# A nanobody on the phage integrase SAM-like domain-containing protein from Nocardia

The target, phage integrase SAM-like domain-containing protein: MAGLIDRVGIDEALKVVETEQEAEFGTVLLVEWLTKYVNSLTGVQDDGRRKYLAYIRNDIIPFFGERAPLDAVTQDTDAAWIVYLQQDKGNAPKTISDKHAILSAMLRAAVEQRPVPLLPYNPCAGMRLPRHDWA
The starting nanobody: QVQLQESGGGLVQAGGSLRLSCAASGITISGGLMAWYRQTPGKQRERIAIIRPFGVTEYVDSVKGRFTISRDDAKNTMYLQMNSLIPEDTAVYYCNLRVLISGRFEEFWGRGTQVTVSS

Computed backbone of the complex, before any changes:
């Protein structure tokens, strides 16, 4: 329900979100943060770590670019990334959900950084993910 | 309510340039994937360029180096700059938008604009 209303509000809010050059939140690059986060995880088996690094290399970099700032992920670009996973990568809804959950967790960790958060909020929170439309 | 409107097509001599525009209404282009397609009679519609956030682009080989896809979020418009045109570029050019709306994948097409390159 909440996700349906945001479409119209997102259109009108877009021109406020990304203003210009020095508007980047910090100087941290998205890929640098995500890679550092994955490499710092404890309790993850080597296969899990390799999988997450593969998501960064094969699914995030081709879409966002290696030089995207951390705040390149917004509600709109998160949605566009999900479309990319379905359209260009052929991912099924479960695979999309798994990849999105990892990205969301990595960005939540950026929000929780101290003494200064790397992001003000998690842009992936509340995203309505695709489901099977065939039943 | 979502509409895509192409413009900028026409007749041009080989070696010339055209700039196509696709204006979107009823939705923002940054929330989805935008692409240019083209179709010649008797052939399948071909995706020739796609643009992602922050300037990440991909092109088919036949247009790489000659065509440049771009976007202007303030105008909610996508562009295709076509340089060094050759007769083989003659086609109807379509803009395409694919989006996620409340968990559903939706696809929108413009009506197309004719580009004719004369030798």
């Amino acid at each position: 329900m909440a996700g349906l209303i945001d479409r119209v509000g997102i259109d009108e809010a877009l021109k406020v979100v990304e203003t210009e050059q020095e508007a980047e939140f910090g100087t941290v690059l998205l890929v640098e943060w995500l890679t550092k986060y994955v490499n710092s995880l404890t309790g993850v088996q080597d296969d899990g770590r390799r999988k997450y690094l593969a998501y960064i290399r094969n699914d995030i970099i081709p879409f966002f670019g290696e030089r995207a700032p951390l705040d390149a992920v917004t509600q709109d670009t998160d949605a566009a990334w999900i479309v990319y996973l379905q359209q260009d990568k052929g991912n099924a809804p479960k695979t999309i959900s798994d990849k999105h959950a990892i990205l969301s967790a990595m960005l939540r960790a950026a929000v929780e950084q101290r003494p200064v958060p790397l992001l003000p909020y998690n842009p992936c929170a509340g995203m309505r993910l695709p489901r099977h439309d065939w039943a | 309510q979502v509409q895509l409107q192409e413009s900028g097509g026409g007749l041009v001599q080989a070696g010339g340039s055209l700039r196509l525009s696709c204006a979107a209404s009823g939705i923002t282009i940054s929330g989805g994937l935008m692409a240019w397609y083209r179709q010649t009679p008797g052939k399948q519609r071909e995706r020739i360029a796609i643009i992602r956030p922050f300037g990440v682009t991909e092109y088919v080989d036949s247009v790489k180096g000659r065509f440049t896809i771009s976007r202007d979020d303030a105008k909610n418009t996508m562009y295709l700059q076509m340089n060094s045109l050759i007769p083989e570029d003659t086609a109807v050019y379509y803009c395409n938008l694919r989006v996620l709306i409340s968990g559903r994948f939706e696809e929108f097409w413009g009506r197309g604009t004719q580009v004719t390159v004369s030798s």

Every structure here, and every effect on binding, comes from a structure prediction model and not from a laboratory test; residues are simply numbered along each chain shown.

## CDR2 across from Phe63 and Asp88

The first mutant carried one swap, phenylalanine 54 to valine, in the binder's CDR2. It was predicted to be neutral, so the starting design stayed on as the parent. Phe54 had rested against the target's Pro69 and Ala72, while Val54 touched Phe64 instead. Elsewhere the binder's Arg98 picked up a hydrogen bond to Gln87, and Leu100 let go of Pro130. Both side chains are hydrophobic, which may be why one greasy contact could stand in for another at little cost.

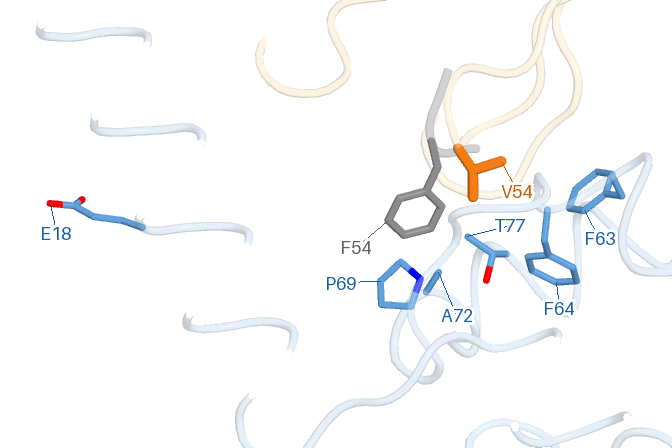
Phenylalanine 54 to valine, with the old side chain in gray, the new one in orange and the target's Phe63, Phe64, Pro69, Ala72 and Thr77 in blue. Dashes in these pictures mark polar contacts in a single prediction; the description keeps to bonds found in a majority of the models.

Next came a double mutant: arginine 52 to aspartate in CDR2, and isoleucine 101 to valine in CDR3. It ranked far worse, and the parent was kept. In the parent, Arg52 lay against the target's Phe63 and Tyr84 and formed a salt bridge with Asp88. Ile101 had no steady contact with the target. The model could not place the mutant with any confidence, so there are no new contacts to read. A likely factor is charge, since an acidic residue at 52 would face the acidic Asp88, though the second swap was never tested alone.

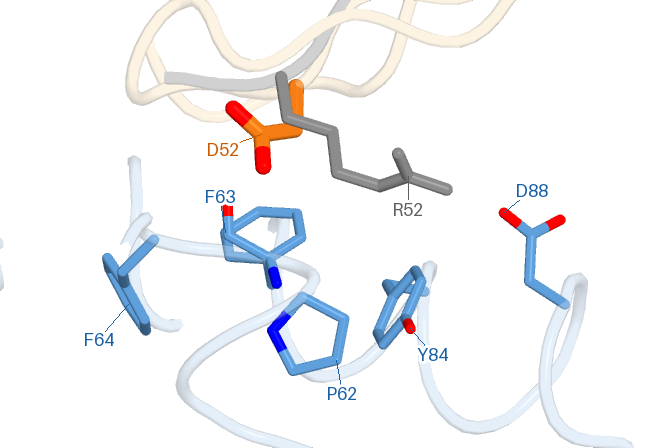
Arginine 52 to aspartate, the mutant laid onto the parent's pose, with the target's Phe63, Tyr84 and Asp88 among the residues drawn.

## CDR3 near Pro130, with CDR1 and CDR2 alongside

Two CDR3 swaps followed together, leucine 100 to phenylalanine and serine 102 to threonine. The pair came out behind in the prediction, and the parent held its place. On paper the contacts had grown. Leu100 had touched the target's Ile82 and Pro130, and Phe100 reached Met127, Arg128 and Leu129 as well. Residue 102 only grazed Arg128, before and after. Arg98 even gained contact with Val83 and a hydrogen bond to Gln87. The contacts do not explain the drop, which is a useful warning: more contacts need not mean stronger predicted binding.

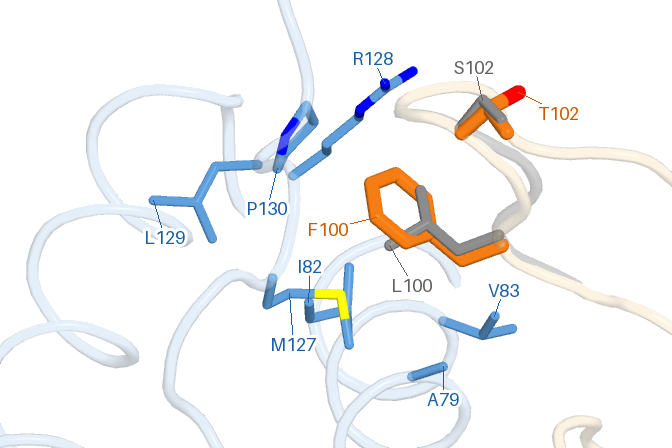
Leucine 100 to phenylalanine with serine 102 to threonine, beside the target's Ile82, Met127, Arg128, Leu129 and Pro130.

The next mutant paired glycine 32 to tryptophan in CDR1 with arginine 52 to isoleucine in CDR2. It was expected to reduce affinity by a wide margin, so nothing was carried forward. Gly32 had made only a light touch on the target's Ala80, while Arg52 held its salt bridge to Asp88 and its contacts with Phe63 and Tyr84. No trustworthy placement came back for the mutant. Isoleucine has no charge to offer Asp88, which may be part of the reason, but the bulky tryptophan arrived at the same time and the two effects cannot be separated.

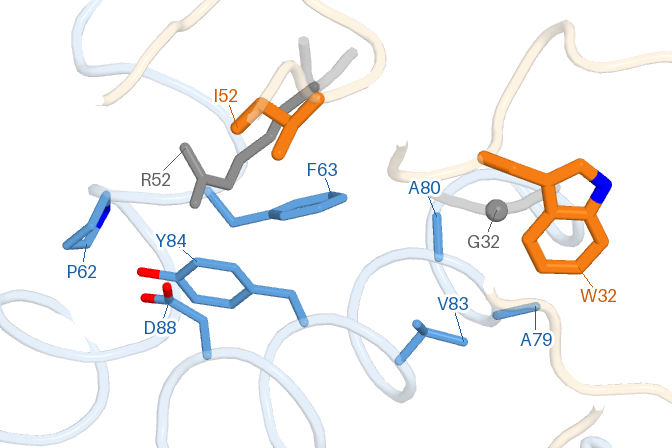
Arginine 52 to isoleucine with glycine 32 to tryptophan, beside the target's Phe63, Ala80, Tyr84 and Asp88.

Then came arginine 52 to histidine in CDR2, together with glycine 103 to aspartate in CDR3. This mutant ranked worse than the parent, which remained in place. His52 kept the contacts with the target's Phe63 and Tyr84 but lost the salt bridge to Asp88. Gly103 had brushed lightly along residues 128 to 131. Asp103 formed a salt bridge with Arg128, touched Arg131 and shared a backbone-to-backbone hydrogen bond with it. Ser102 also gained a hydrogen bond to Arg128, and Arg98 and Glu107 both met Trp134. One reading is that these gains did not make up for the charge pairing lost at Asp88.

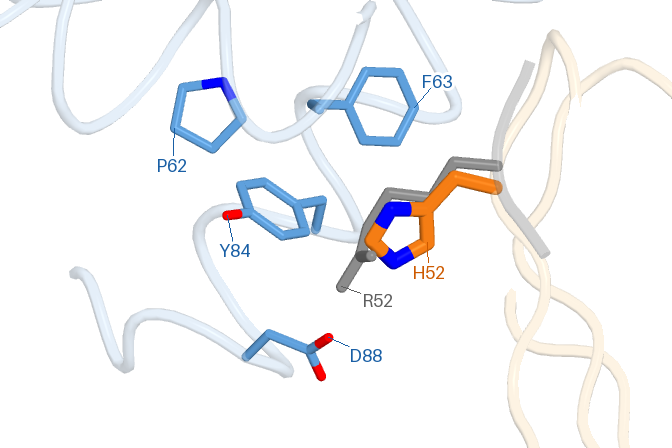
Arginine 52 to histidine, beside the target's Phe63, Tyr84 and Asp88.

Two glycines changed in the following mutant: glycine 26 to leucine in CDR1 and glycine 103 to isoleucine in CDR3. Binding was predicted to diminish greatly, and the parent stood. Gly26 had no steady contact with the target, and Gly103 had only its light touches near Arg128 and Pro130. The model gave no reliable pose for the mutant. Both swaps put a large side chain where there had been none, so crowding is a plausible cause, but the contacts cannot say at which site.

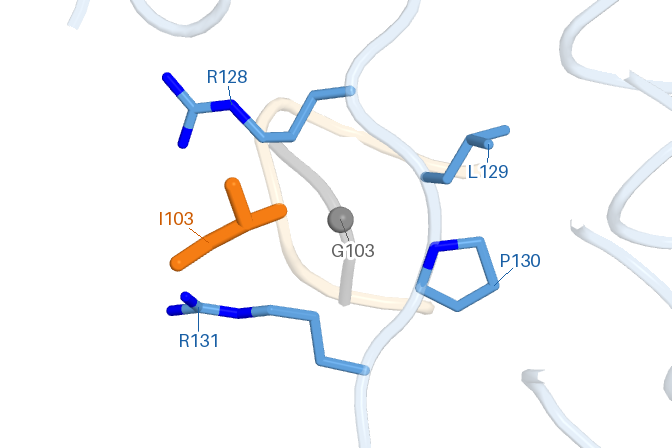
Glycine 103 to isoleucine, the mutant laid onto the parent's pose, with the target's Arg128, Leu129, Pro130 and Arg131.

A single CDR3 swap came next, leucine 100 to valine. It was predicted to be strongly deleterious, and the parent did not change. Leu100 had sat against the target's Ile82 and Pro130, and with valine there the model no longer settled on a pose it trusted. Valine is the smaller side chain, so in this parent it may have filled the space less well.

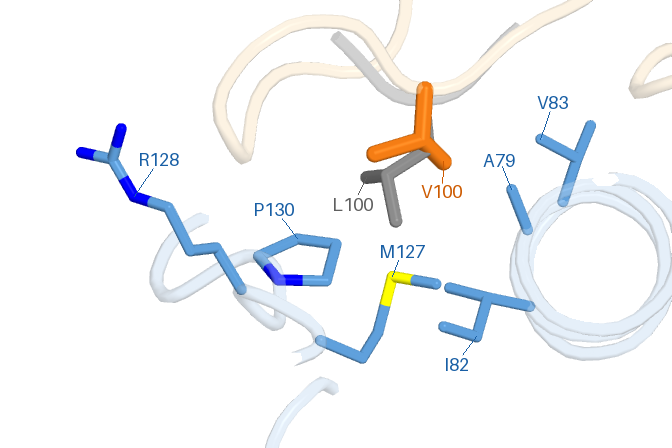
Leucine 100 to valine, beside the target's Ala79, Ile82, Val83 and Pro130.

Another single swap was phenylalanine 105 to leucine, also in CDR3. It came out far behind in the prediction, and the parent went on unchanged. Phe105 had covered a good deal of the target: Ile82, Val83, Gln86 and Pro130. With leucine, the confident placement was gone. Leucine is hydrophobic too, so the contacts alone do not account for so large a fall.

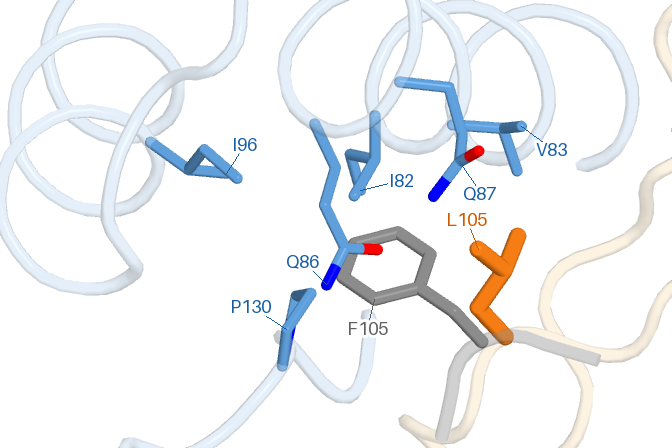
Phenylalanine 105 to leucine, beside the target's Ile82, Val83, Gln86 and Pro130.

## CDR2 and its surroundings near Phe63 and Phe64

Back in CDR2, one mutant carried only arginine 52 to threonine. It ranked far worse, and Arg52 stayed in the parent. The threonine side chain made a hydrogen bond to the backbone of the target's Phe63 and rested on that residue, but the contact with Tyr84 and the salt bridge to Asp88 were gone. Phe54 shifted to touch Phe64 and Thr77. With the rest of the parent unchanged, the neutral threonine probably could not repay the lost charge pairing.

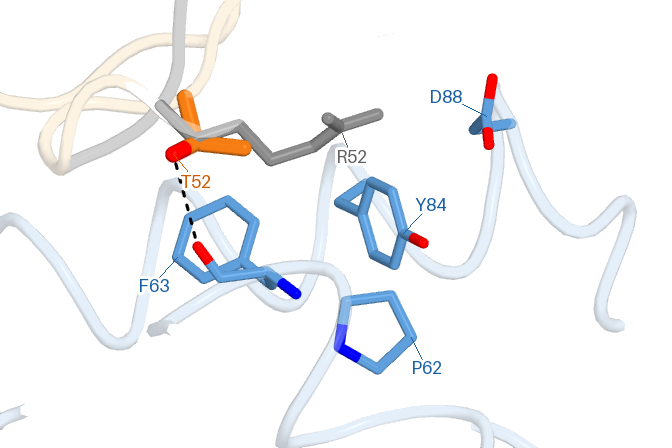
Arginine 52 to threonine, beside the target's Phe63, Tyr84 and Asp88.

The next pair was glycine 32 to proline in CDR1 and phenylalanine 105 to isoleucine in CDR3. Predicted binding hardly moved, and the parent was retained. Pro32 brushed Ala80 much as Gly32 had. Ile105 kept the target's Val83 and Gln86, added Gln87, and gave up Ile82 and Pro130. Around them, Arg98 formed a salt bridge with Asp88, Leu33 reached Ala80 and Leu100 reached Ala79, while Ser30 lost its hydrogen bond to Asp76. Gains and losses may simply have balanced.

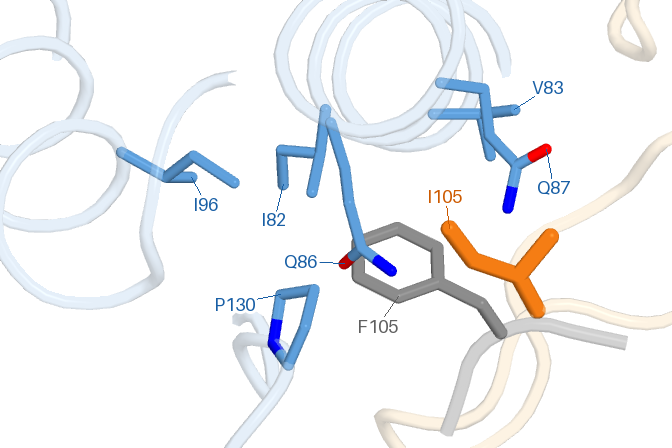
Phenylalanine 105 to isoleucine, beside the target's Ile82, Val83, Gln86, Gln87 and Pro130.

Then two CDR2 swaps seen before, arginine 52 to threonine and phenylalanine 54 to valine, were made together. The pair was predicted to boost binding, and it became the new parent. Thr52 lay against the target's Phe63, and Val54 against Phe64 and Thr77. Between and beside them, Pro53 gained Ala80, and Val56 gained both Phe63 and Phe64. Leu100 lost Pro130. Since valine alone had been neutral and threonine alone far worse, the benefit belongs to the combination. Perhaps the smaller residue at 54 gave this stretch room to settle against the two phenylalanines.

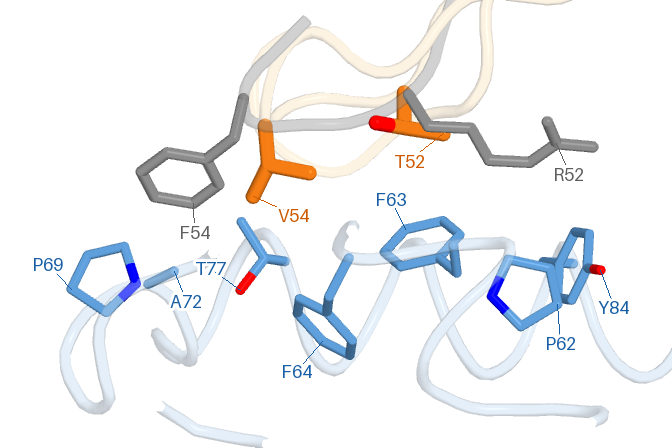
Phenylalanine 54 to valine with arginine 52 to threonine, beside the target's Phe63, Phe64, Pro69, Ala72 and Thr77.

## CDR1 and CDR3 around Ala79 and Ala80

On that new parent, CDR1 took two swaps: glycine 31 to proline and leucine 33 to glycine. The result was expected to reduce affinity severely, and the parent was left as it was. Gly31 had shared a backbone-to-backbone hydrogen bond with the target's Ala80, and Leu33 had covered Val83 and Tyr84. No dependable pose emerged for the mutant. Glycine has no side chain to cover those two residues, which probably contributed, though the proline may have done harm as well.

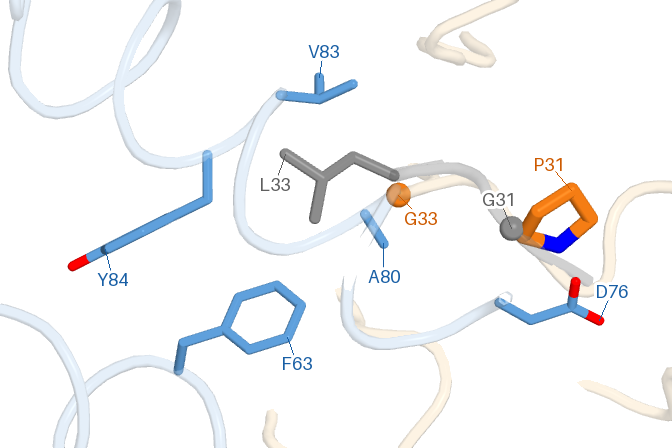
Leucine 33 to glycine with glycine 31 to proline, beside the target's Phe63, Ala80, Val83 and Tyr84.

The next mutant combined glycine 31 to isoleucine in CDR1 with phenylalanine 105 to glutamine in CDR3. It ranked worse, so the parent kept both original residues. Ile31 touched the target's Asp76 and lost the backbone hydrogen bond with Ala80. Gln105 kept Val83 and formed a hydrogen bond to Gln87, but lost Ile82, Gln86 and Pro130. Leu100 gained Ala79 and Arg104 gained Trp134, while Ser30 lost Asp76 and Leu33 lost Val83. A polar glutamine is probably a poorer match for the hydrophobic surface at Ile82 and Val83, although the swap at 31 may share the blame.

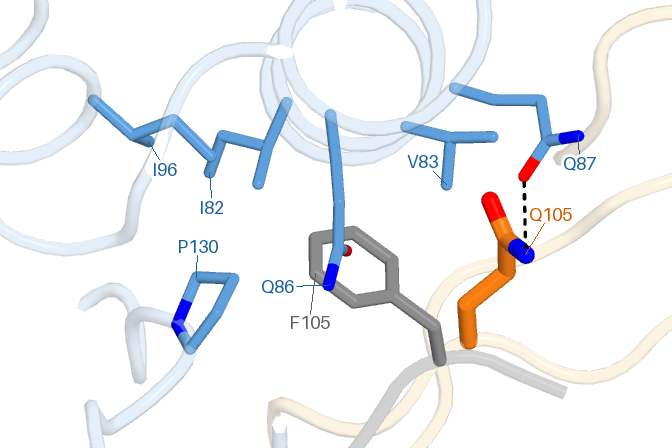
Phenylalanine 105 to glutamine, beside the target's Ile82, Val83, Gln86, Gln87 and Pro130.

Methionine 34 to leucine in CDR1 and leucine 100 to valine in CDR3 came next. Together they were predicted to be beneficial, and both were carried forward into a new parent. Residue 34 had no steady contact with the target before or after. Residue 100 moved from the target's Ile82 to Ala79 and Trp134. Leu33 gained Phe63, and Phe105 exchanged Ile82 for Gln87, while Ser30 lost Asp76 and Arg98 lost Gln87. The same valine had been far worse in the starting design, so its value depends on its surroundings. A compact side chain may suit the small Ala79 here, but how much the leucine at 34 contributed is unknown.

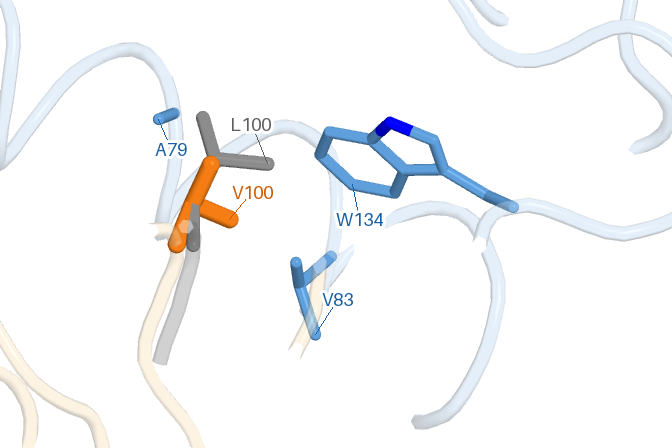
Leucine 100 to valine, the old binder laid onto the new pose, with the target's Ala79, Val83 and Trp134.

A single CDR1 swap followed, leucine 33 to isoleucine. It came out ahead in the prediction and was adopted. Ile33 kept the target's Phe63 and Tyr84, gained Ala80 and gave up Val83. With nothing else altered, the gain can be credited to this swap. The two side chains are equally greasy and equal in size, so the branched shape of isoleucine may simply fit better.

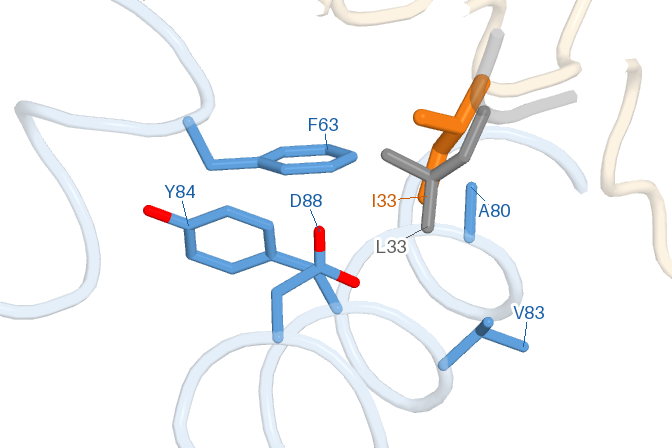
Leucine 33 to isoleucine, beside the target's Phe63, Ala80, Val83 and Tyr84.

That mutant was the best of all. It differs from the starting design by isoleucine 33, leucine 34, threonine 52, valine 54 and valine 100, and it is predicted to bind far better.

The final design: QVQLQESGGGLVQAGGSLRLSCAASGITISGGILAWYRQTPGKQRERIAIITPVGVTEYVDSVKGRFTISRDDAKNTMYLQMNSLIPEDTAVYYCNLRVVISGRFEEFWGRGTQVTVSS

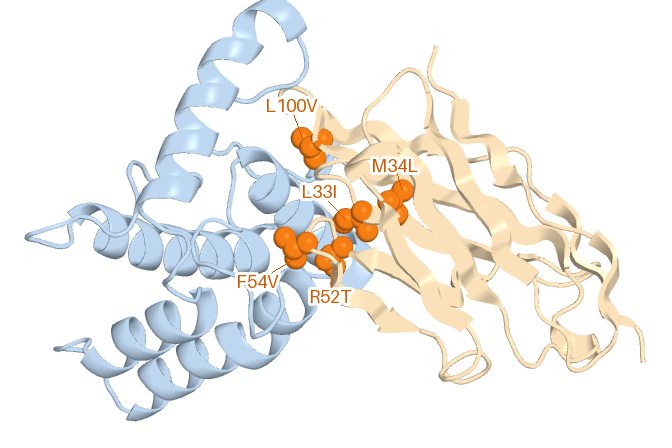
The whole final complex, with the target in pale blue, the binder in pale orange and the side chains that differ from the start as orange spheres.

## What this target wants from a binder

The predictions favor a compact, hydrophobic surface against the target's Phe63 and Phe64. In the final model, Ile33, Thr52, Pro53 and Val56 all meet Phe63, and Val54 and Val56 meet Phe64. Position 33 needs a branched, greasy side chain that also reaches Ala80 and Tyr84; glycine there, tested alongside proline 31, went with a lost pose.

Positions 52 and 54 should be chosen together. Arginine 52 worked beside phenylalanine 54, and threonine 52 worked beside valine 54, but threonine beside phenylalanine fell far behind. Aspartate, isoleucine and histidine at 52 also did worse, each with a second swap in play.

Asp88 calls for positive charge. Arg47 paired with it at the start and at the end, and in the final model Arg98 does so too, while also hydrogen bonding to Gln87.

In CDR3, phenylalanine is the safest choice at 105, beside Val83 and Gln87. Leucine was far worse there, glutamine was worse in company with another swap, and isoleucine held level only alongside proline 32. At position 100, valine near Ala79 is favored in the final setting, though not in the original one.

The predictions also advise caution with the glycines at 26, 31 and 103. Larger residues there never appeared in a better mutant, although each was tested only with a second swap. Finally, a longer list of contacts is not proof of progress, as phenylalanine 100 and aspartate 103 both showed.